# Shaping a minibinder against a FliN-like domain

Target, a bacterial flagellar motor switch protein FliN-like C-terminal domain-containing protein: MSSKEQKRNNPKEETGPQMQKLMEMPVTARLVLGECKLEIEEILRLGQGSMLVLDTNVKENLKLYINDEEIAKAKSVTIGDNLGAKITEISSTEKRLKDLTDLE

Starting binder, 73 residues: QTIQEIANEALDEAINAYEAAGGKNSPEAIAIITKHKEGLEDELESGNLSDEEKDILKSAIKPVKLILVAIRQ

Predicted starting complex, target first:
């Protein structure tokens, strides 16, 4: 077994300049409260005060996405003056990487 | 051209395309980065590679794929 494999608990500790640039690239995460399907007529009738029923049950954890891939479940929380997401379920790092890169 | 040089060049070109697009979702940049990814994948499947050479290619393919994740946001 190579010494590199024995030393690597965290890839950041041995990254070179290219990998450092990669690890700094931003991605956007979205916490989705829910969705609903509307007919075009219903969209045109929306106004201030309209109410929509979403497909998320009140007891259900919300879905957290990177691009179009669900990577975790989370609860909406308050952090200071902002909304936040508390991760409730998340797959392994390896599975998240596979799922994100297979969307190519 | 060695496998190491091929891998380094593909990763550099993918990073350059990402930076030229300003990190923004650009169909042109995505096409360039995808081409480099596919080139590395083709090299990996060409046969007659040592285990070391396969590891070099795999080590470049993953970062190129992650650049695609970042630019497609």
């Amino acid at each position: 077994m190579s010494s590199k494999e024995q030393k690597r608990n965290n890839p950041k500790e041995e990254t070179g300049p290219q990998m450092q640039k990669l690890m700094e690239m931003p991605v956007t995460a979205r916490l989705v409260l829910g969705e609903c399907k509307l007919e075009i007529e219903e969209i045109l009738r929306l106004g201030q005060g309209s109410m929509l029923v979403l497909d998320t049950n009140v007891k259900e954890n919300l879905k957290l996405y990177i691009n179009d891939e669900e990577i975790a479940k989370a609860k909406s929380v308050t952090i200071g003056d902002n909304l936040g997401a508390k991760i409730t379920e998340i797959s392994s790092t390896e599975k998240r990487l596979k799922d994100l890169t297979d969307l190519e | 051209q060695t496998i190491q040089e091929i891998a380094n060049e593909a990763l550099d070109e993918a990073i350059n395309a990402y930076e030229a697009a300003g990190g923004k979702n650009s169909p042109e940049a995505i096409a360039i980065i995808t081409k480099h990814k596919e080139g590395l994948e083709d090299e990996l499947e060409s046969g007659n590679l040592s285990d070391e050479e396969k590891d070099i290619l795999k080590s470049a393919i993953k970062p190129v794929k992650l650049i695609l994740v970042a630019i497609r946001q």

The target's site combines helical residues (Gln18, Met19, Lys21, Leu22, Leu97, Leu100, Thr101), a loop from Met25 to Thr28, and Ile66 and Asn67 at a strand's end. The binder faces it mainly with helices 1 and 3 and its C-terminus. All structures and binding outcomes here are computer predictions, not measurements. Each round makes substitutions in the incumbent, the best binder so far.

## Helices 2 and 3 and the C-terminus

Problem: In round 1, what do Lys37Asn and Ile67Trp do together?

Solution: The pair is predicted to be deleterious. Lys37 in helix 2 forms a salt bridge with target Glu104, and Ile67 in helix 3 rests against target Leu22 and Met25. The variant has no reliable pose. Lost charge or added bulk could be responsible, and the starting design stays.

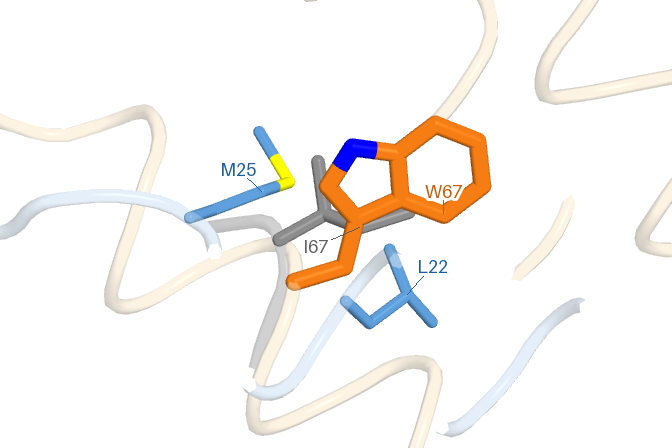
Ile67Trp beside target Leu22 and Met25, with the old side chain gray, the new one orange and target residues blue. Only one of the repeated predictions is pictured each time, with dashes for its possible hydrogen bonds; some don't hold up in repeat predictions, and the text doesn't count them.

Problem: How does Gln73Ser, at the C-terminus, fare in round 2?

Solution: The modelled interaction gets much stronger, and Ser73 is carried forward. Gln73 touches target Val27 and hydrogen-bonds to Thr28 and Asn67. Serine keeps links to all three, adding packing and a main-chain hydrogen bond with Thr28, although binder Pro63 loses target Met19. The shorter side chain probably lets the terminus sit closer to the loop.

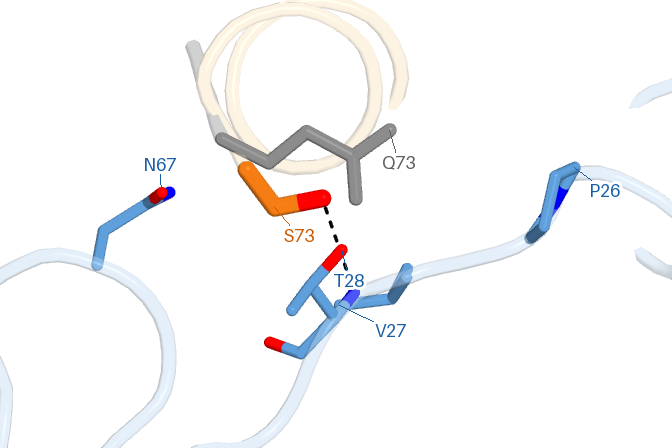
Gln73Ser with target Pro26, Val27, Thr28 and Asn67.

Problem: What follows from Ile67Glu in round 3?

Solution: It comes out far behind in the prediction. Ile67 lies against target Met25, whereas the glutamate variant finds no dependable pose. A charge is probably costly on this nonpolar patch.

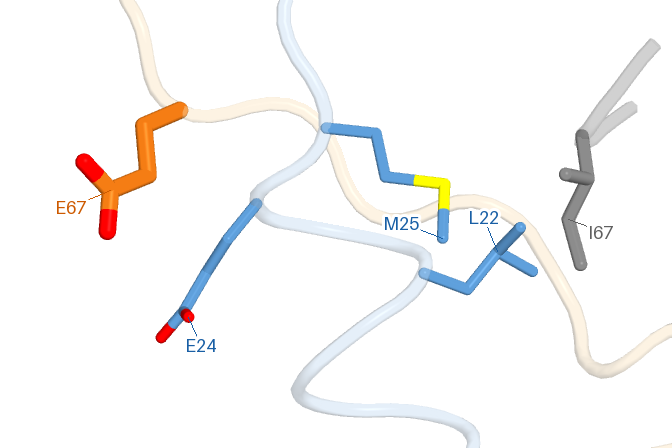
Ile67Glu, overlaid on the earlier pose, with target Leu22, Glu24 and Met25.

## Helices 1 and 3 along the target's helices and loop

Problem: What is the effect of Tyr18Leu in round 4?

Solution: It is computed to be strongly unfavorable. Tyr18 in helix 1 also leans on target Met25, and with leucine the complex cannot be placed confidently. Methionine pairs well with aromatic rings, so being hydrophobic may not be enough.

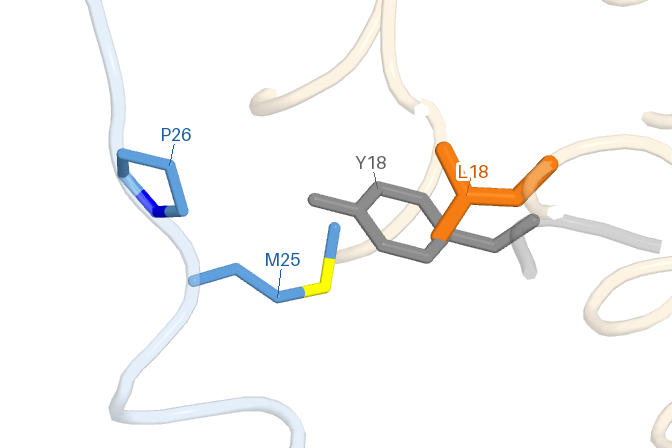
Tyr18Leu near target Met25 and Pro26.

Problem: Round 5 combines Lys62Thr and Pro63Tyr in helix 3. What happens?

Solution: The pair comes out ahead in the prediction and joins the incumbent. Lys62 only grazes target Thr101, while Thr62 nestles against Leu97. Pro63 touches target Leu22, and Tyr63 reaches Met19 too. Wider nonpolar contact could help, as could removing a helix-straining proline, but neither substitution can be credited alone.

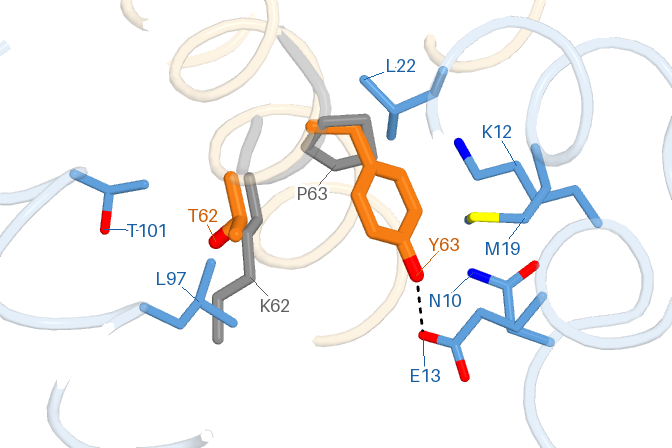
Pro63Tyr and Lys62Thr with target residues including Met19, Leu22, Leu97 and Thr101.

Problem: Round 6 tries Glu19Ala in helix 1. What results?

Solution: It is predicted to be neutral, so Glu19 stays. Glutamate forms a salt bridge with target Lys21, while alanine makes no lasting contact. The bridge seems to add little, as is common where water competes for the charges.

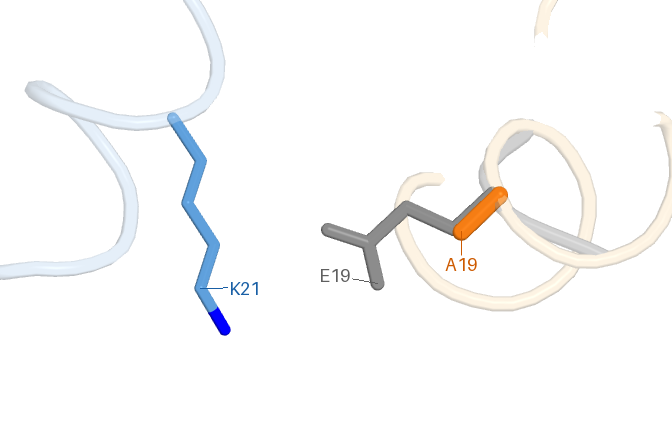
Glu19Ala opposite target Lys21.

Problem: How do Ile15Tyr and Glu19Gln fare in round 7?

Solution: The modelled interaction gets much weaker. Ile15 in helix 1 contacts target Gln18 and Lys21, whereas Tyr15 meets Lys21, Leu22 and Met25. Gln19 loses the salt bridge. The pose shifts: binder Ile67 gains target Leu22, but binder Asn8, Leu11 and Asp12 all release target Gln18. Since Glu19Ala is tolerated, tyrosine's bulk is the likelier cause, though it is not tested alone.

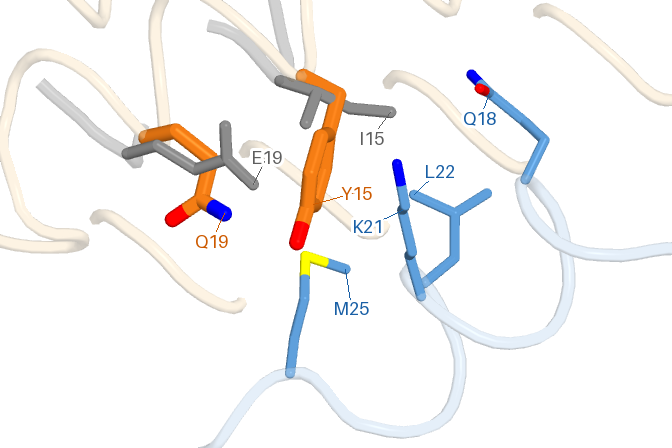
Ile15Tyr and Glu19Gln with target Gln18, Lys21, Leu22 and Met25.

Problem: What about Ser59Lys with Arg72Tyr, both in helix 3, in round 8?

Solution: Predicted binding is about level, and neither is kept. Position 59 has no steady contact either way, and both residues at 72 merely brush target Asn67. Elsewhere, binder Ile67 gains target Leu22 as Leu66 loses it, and binder Asp12 leaves target Gln18.

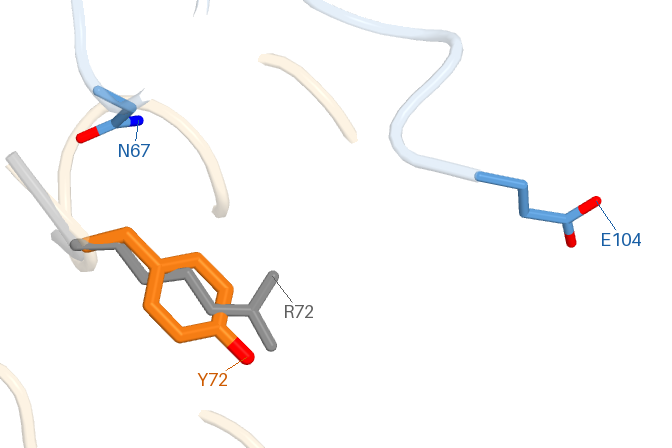
Arg72Tyr near target Asn67 and Glu104.

Problem: Where do Tyr63Gly and Val69Lys leave the design in round 9?

Solution: They leave it far behind in the prediction. Tyr63 covers target Met19 and Leu22, while Val69 touches target Leu100 and makes a main-chain hydrogen bond to Asn67. The variant yields no trustworthy pose. Glycine may loosen helix 3, or lysine's charge may suit the leucine poorly, and this round cannot separate the two.

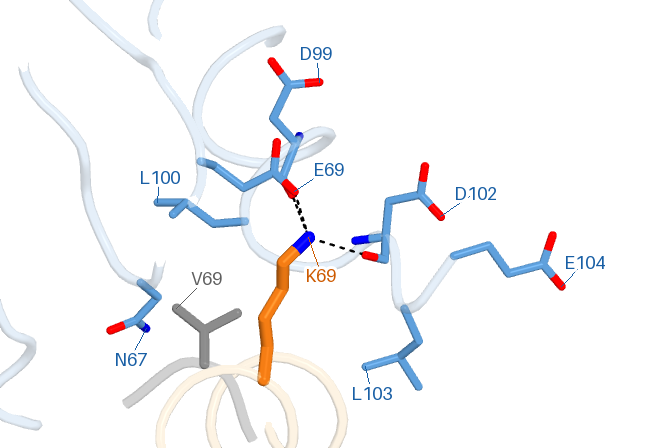
Val69Lys with target residues including Asn67, Leu100 and Glu104.

Problem: What does Leu11Phe in helix 1 do in round 10?

Solution: It is predicted to be beneficial and enters the incumbent. Leu11 touches only target Gln18, while Phe11 also reaches Met19 and Leu22. The added hydrophobic coverage apparently outweighs a lost main-chain hydrogen bond between binder Asn8 and target Gln18.

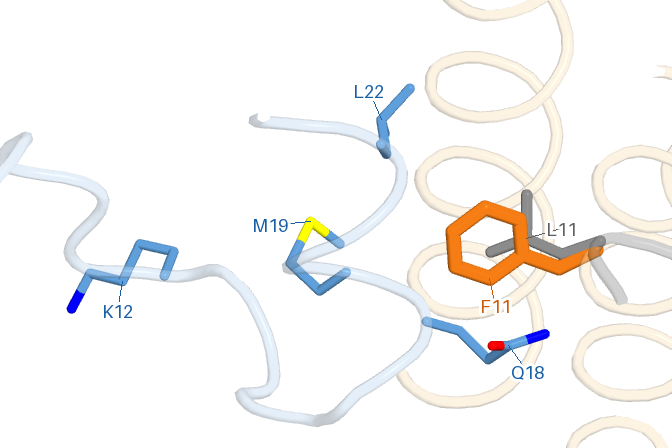
Leu11Phe with target Lys12, Gln18, Met19 and Leu22.

## Around the Asn67 and Met25 patches

Problem: How does Arg72His compare in round 11?

Solution: The computed effect is neutral, and Arg72 remains. Both side chains only skim target Asn67, so little changes at the interface.

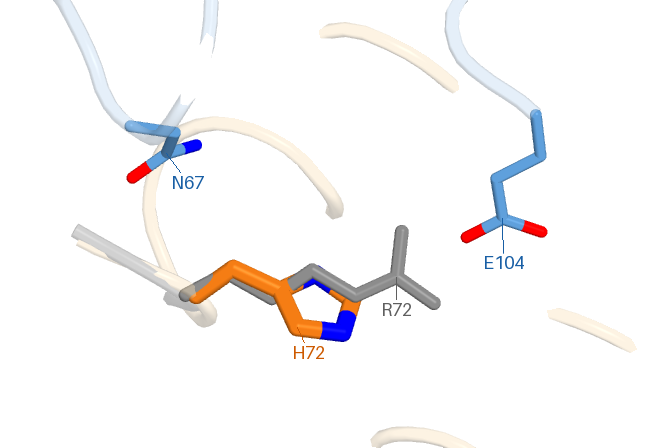
Arg72His beside target Asn67 and Glu104.

Problem: What comes of Tyr18Ile in round 12?

Solution: The prediction turns sharply unfavorable. Isoleucine still touches target Met25, and binder Ile15 gains target Leu22, but binder Ser73 loses its main-chain hydrogen bond to target Thr28. Together with Tyr18Leu, this suggests that a smaller aliphatic group cannot replace tyrosine's broad ring.

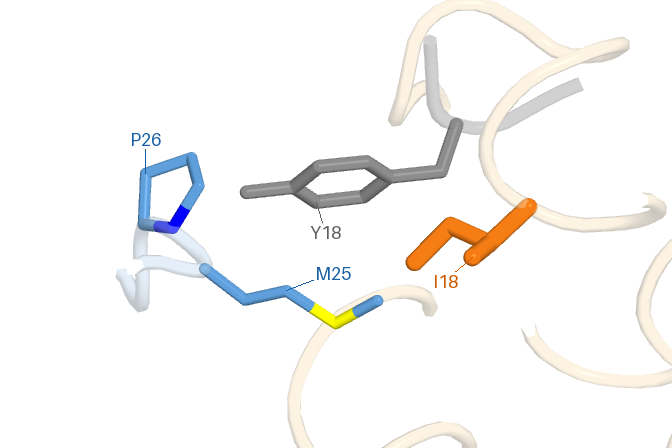
Tyr18Ile with target Met25 and Pro26.

Problem: Round 13 tests Tyr63Ala. What is the outcome?

Solution: The modelled interaction is essentially unchanged, and Tyr63 stays. Alanine gives up target Met19 and scarcely reaches Leu22. The ring thus looks dispensable here, perhaps because binder Phe11 now covers both residues. Round 5's gain may also owe something to Thr62 or to losing proline.

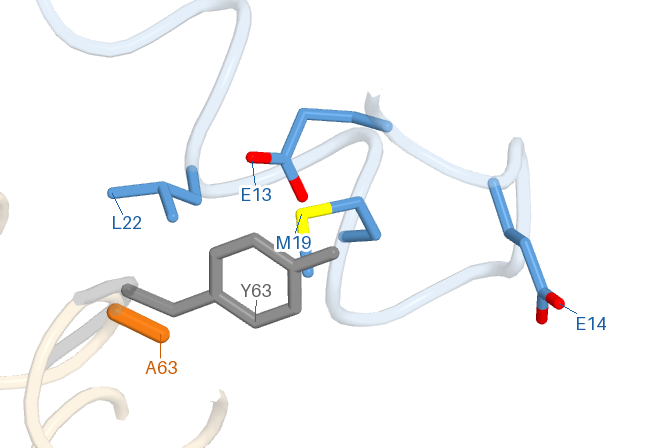
Tyr63Ala with target Glu13, Glu14, Met19 and Leu22.

Problem: What does Arg72Tyr do by itself in round 14?

Solution: It is predicted to be strongly deleterious. Arg72 has only a glancing contact with target Asn67, yet the variant has no credible pose. The contacts do not explain this. The same substitution is tolerated in round 8, with Lys59 and Leu11, so context may matter.

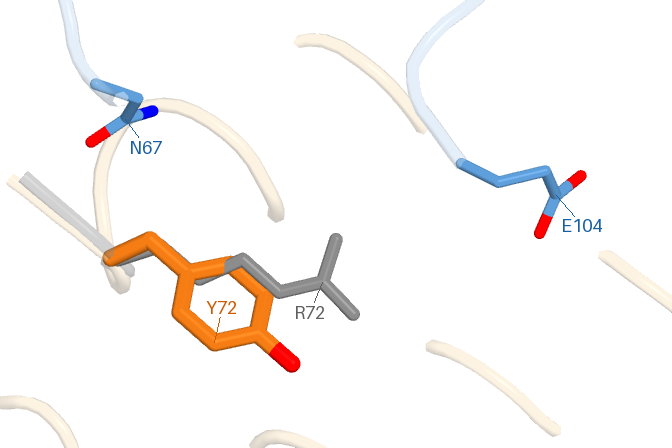
Arg72Tyr, overlaid on the earlier pose, near target Asn67 and Glu104.

## Helices 1 and 2

Problem: How does Ile15Gly fare in round 15?

Solution: It falls far behind in the prediction. Ile15 sits against target Gln18 and Lys21, and with glycine no convincing pose emerges. Glycine removes that packing and may destabilize helix 1. Alongside round 7, this suggests that a medium-sized side chain fits best.

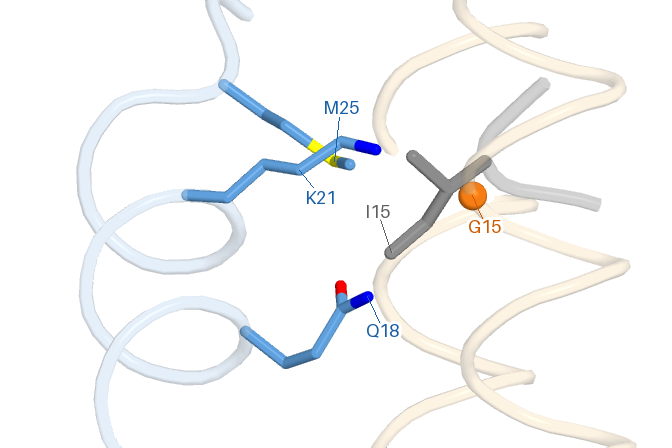
Ile15Gly with target Gln18, Lys21 and Met25.

Problem: What is the effect of Lys37Arg in round 16?

Solution: It is computed to be neutral and is not adopted. Lys37 no longer holds a steady contact, and arginine just grazes target Glu104, so the position appears peripheral.

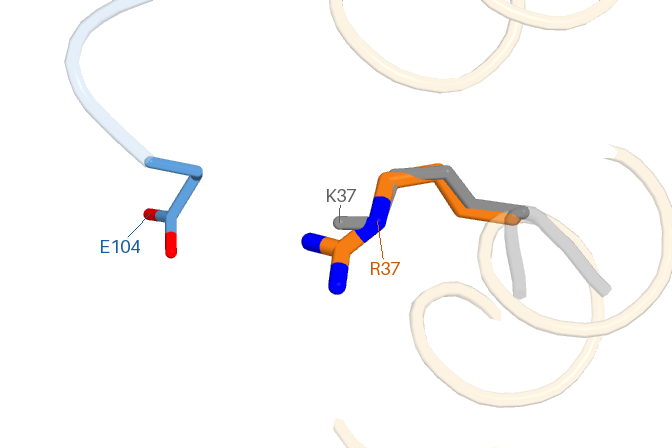
Lys37Arg near target Glu104.

## The whole interface

The best design overall is the round 10 incumbent, carrying Leu11Phe, Lys62Thr, Pro63Tyr and Gln73Ser. Its interface is confidently modelled, and it is predicted to bind far better than the start.

Its sequence: QTIQEIANEAFDEAINAYEAAGGKNSPEAIAIITKHKEGLEDELESGNLSDEEKDILKSAITYVKLILVAIRS

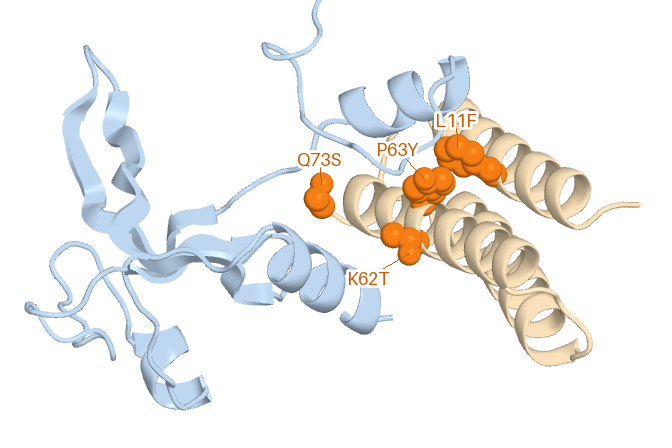
The final complex, with the target pale blue, the binder pale orange and side chains that differ from the start as orange spheres.

The predictions favor hydrophobic cover over target Met19, Leu22 and Met25. On helix 1, that means aromatic rings at binder positions 11 and 18, with a medium-sized nonpolar residue at 15 against target Gln18 and Lys21. On helix 3, binder Ile67 and Ala70 meet target Met25, while Thr62, Leu66 and Val69 lie along the patch formed by target Leu97, Leu100 and Thr101. A small polar serine at binder position 73 is favored for hydrogen bonding to target Thr28 and Asn67.

Binder position 63 accepts tyrosine or alanine when Phe11 is present, and salt bridges from 19 and 37 appear to matter little. The predictions argue against leucine or isoleucine at 18, glycine at 15, glutamate at 67 and, in the best design, tyrosine at 72. Tyr15, Trp67, Gly63 and Lys69 also warrant caution, though each is tested only alongside another substitution.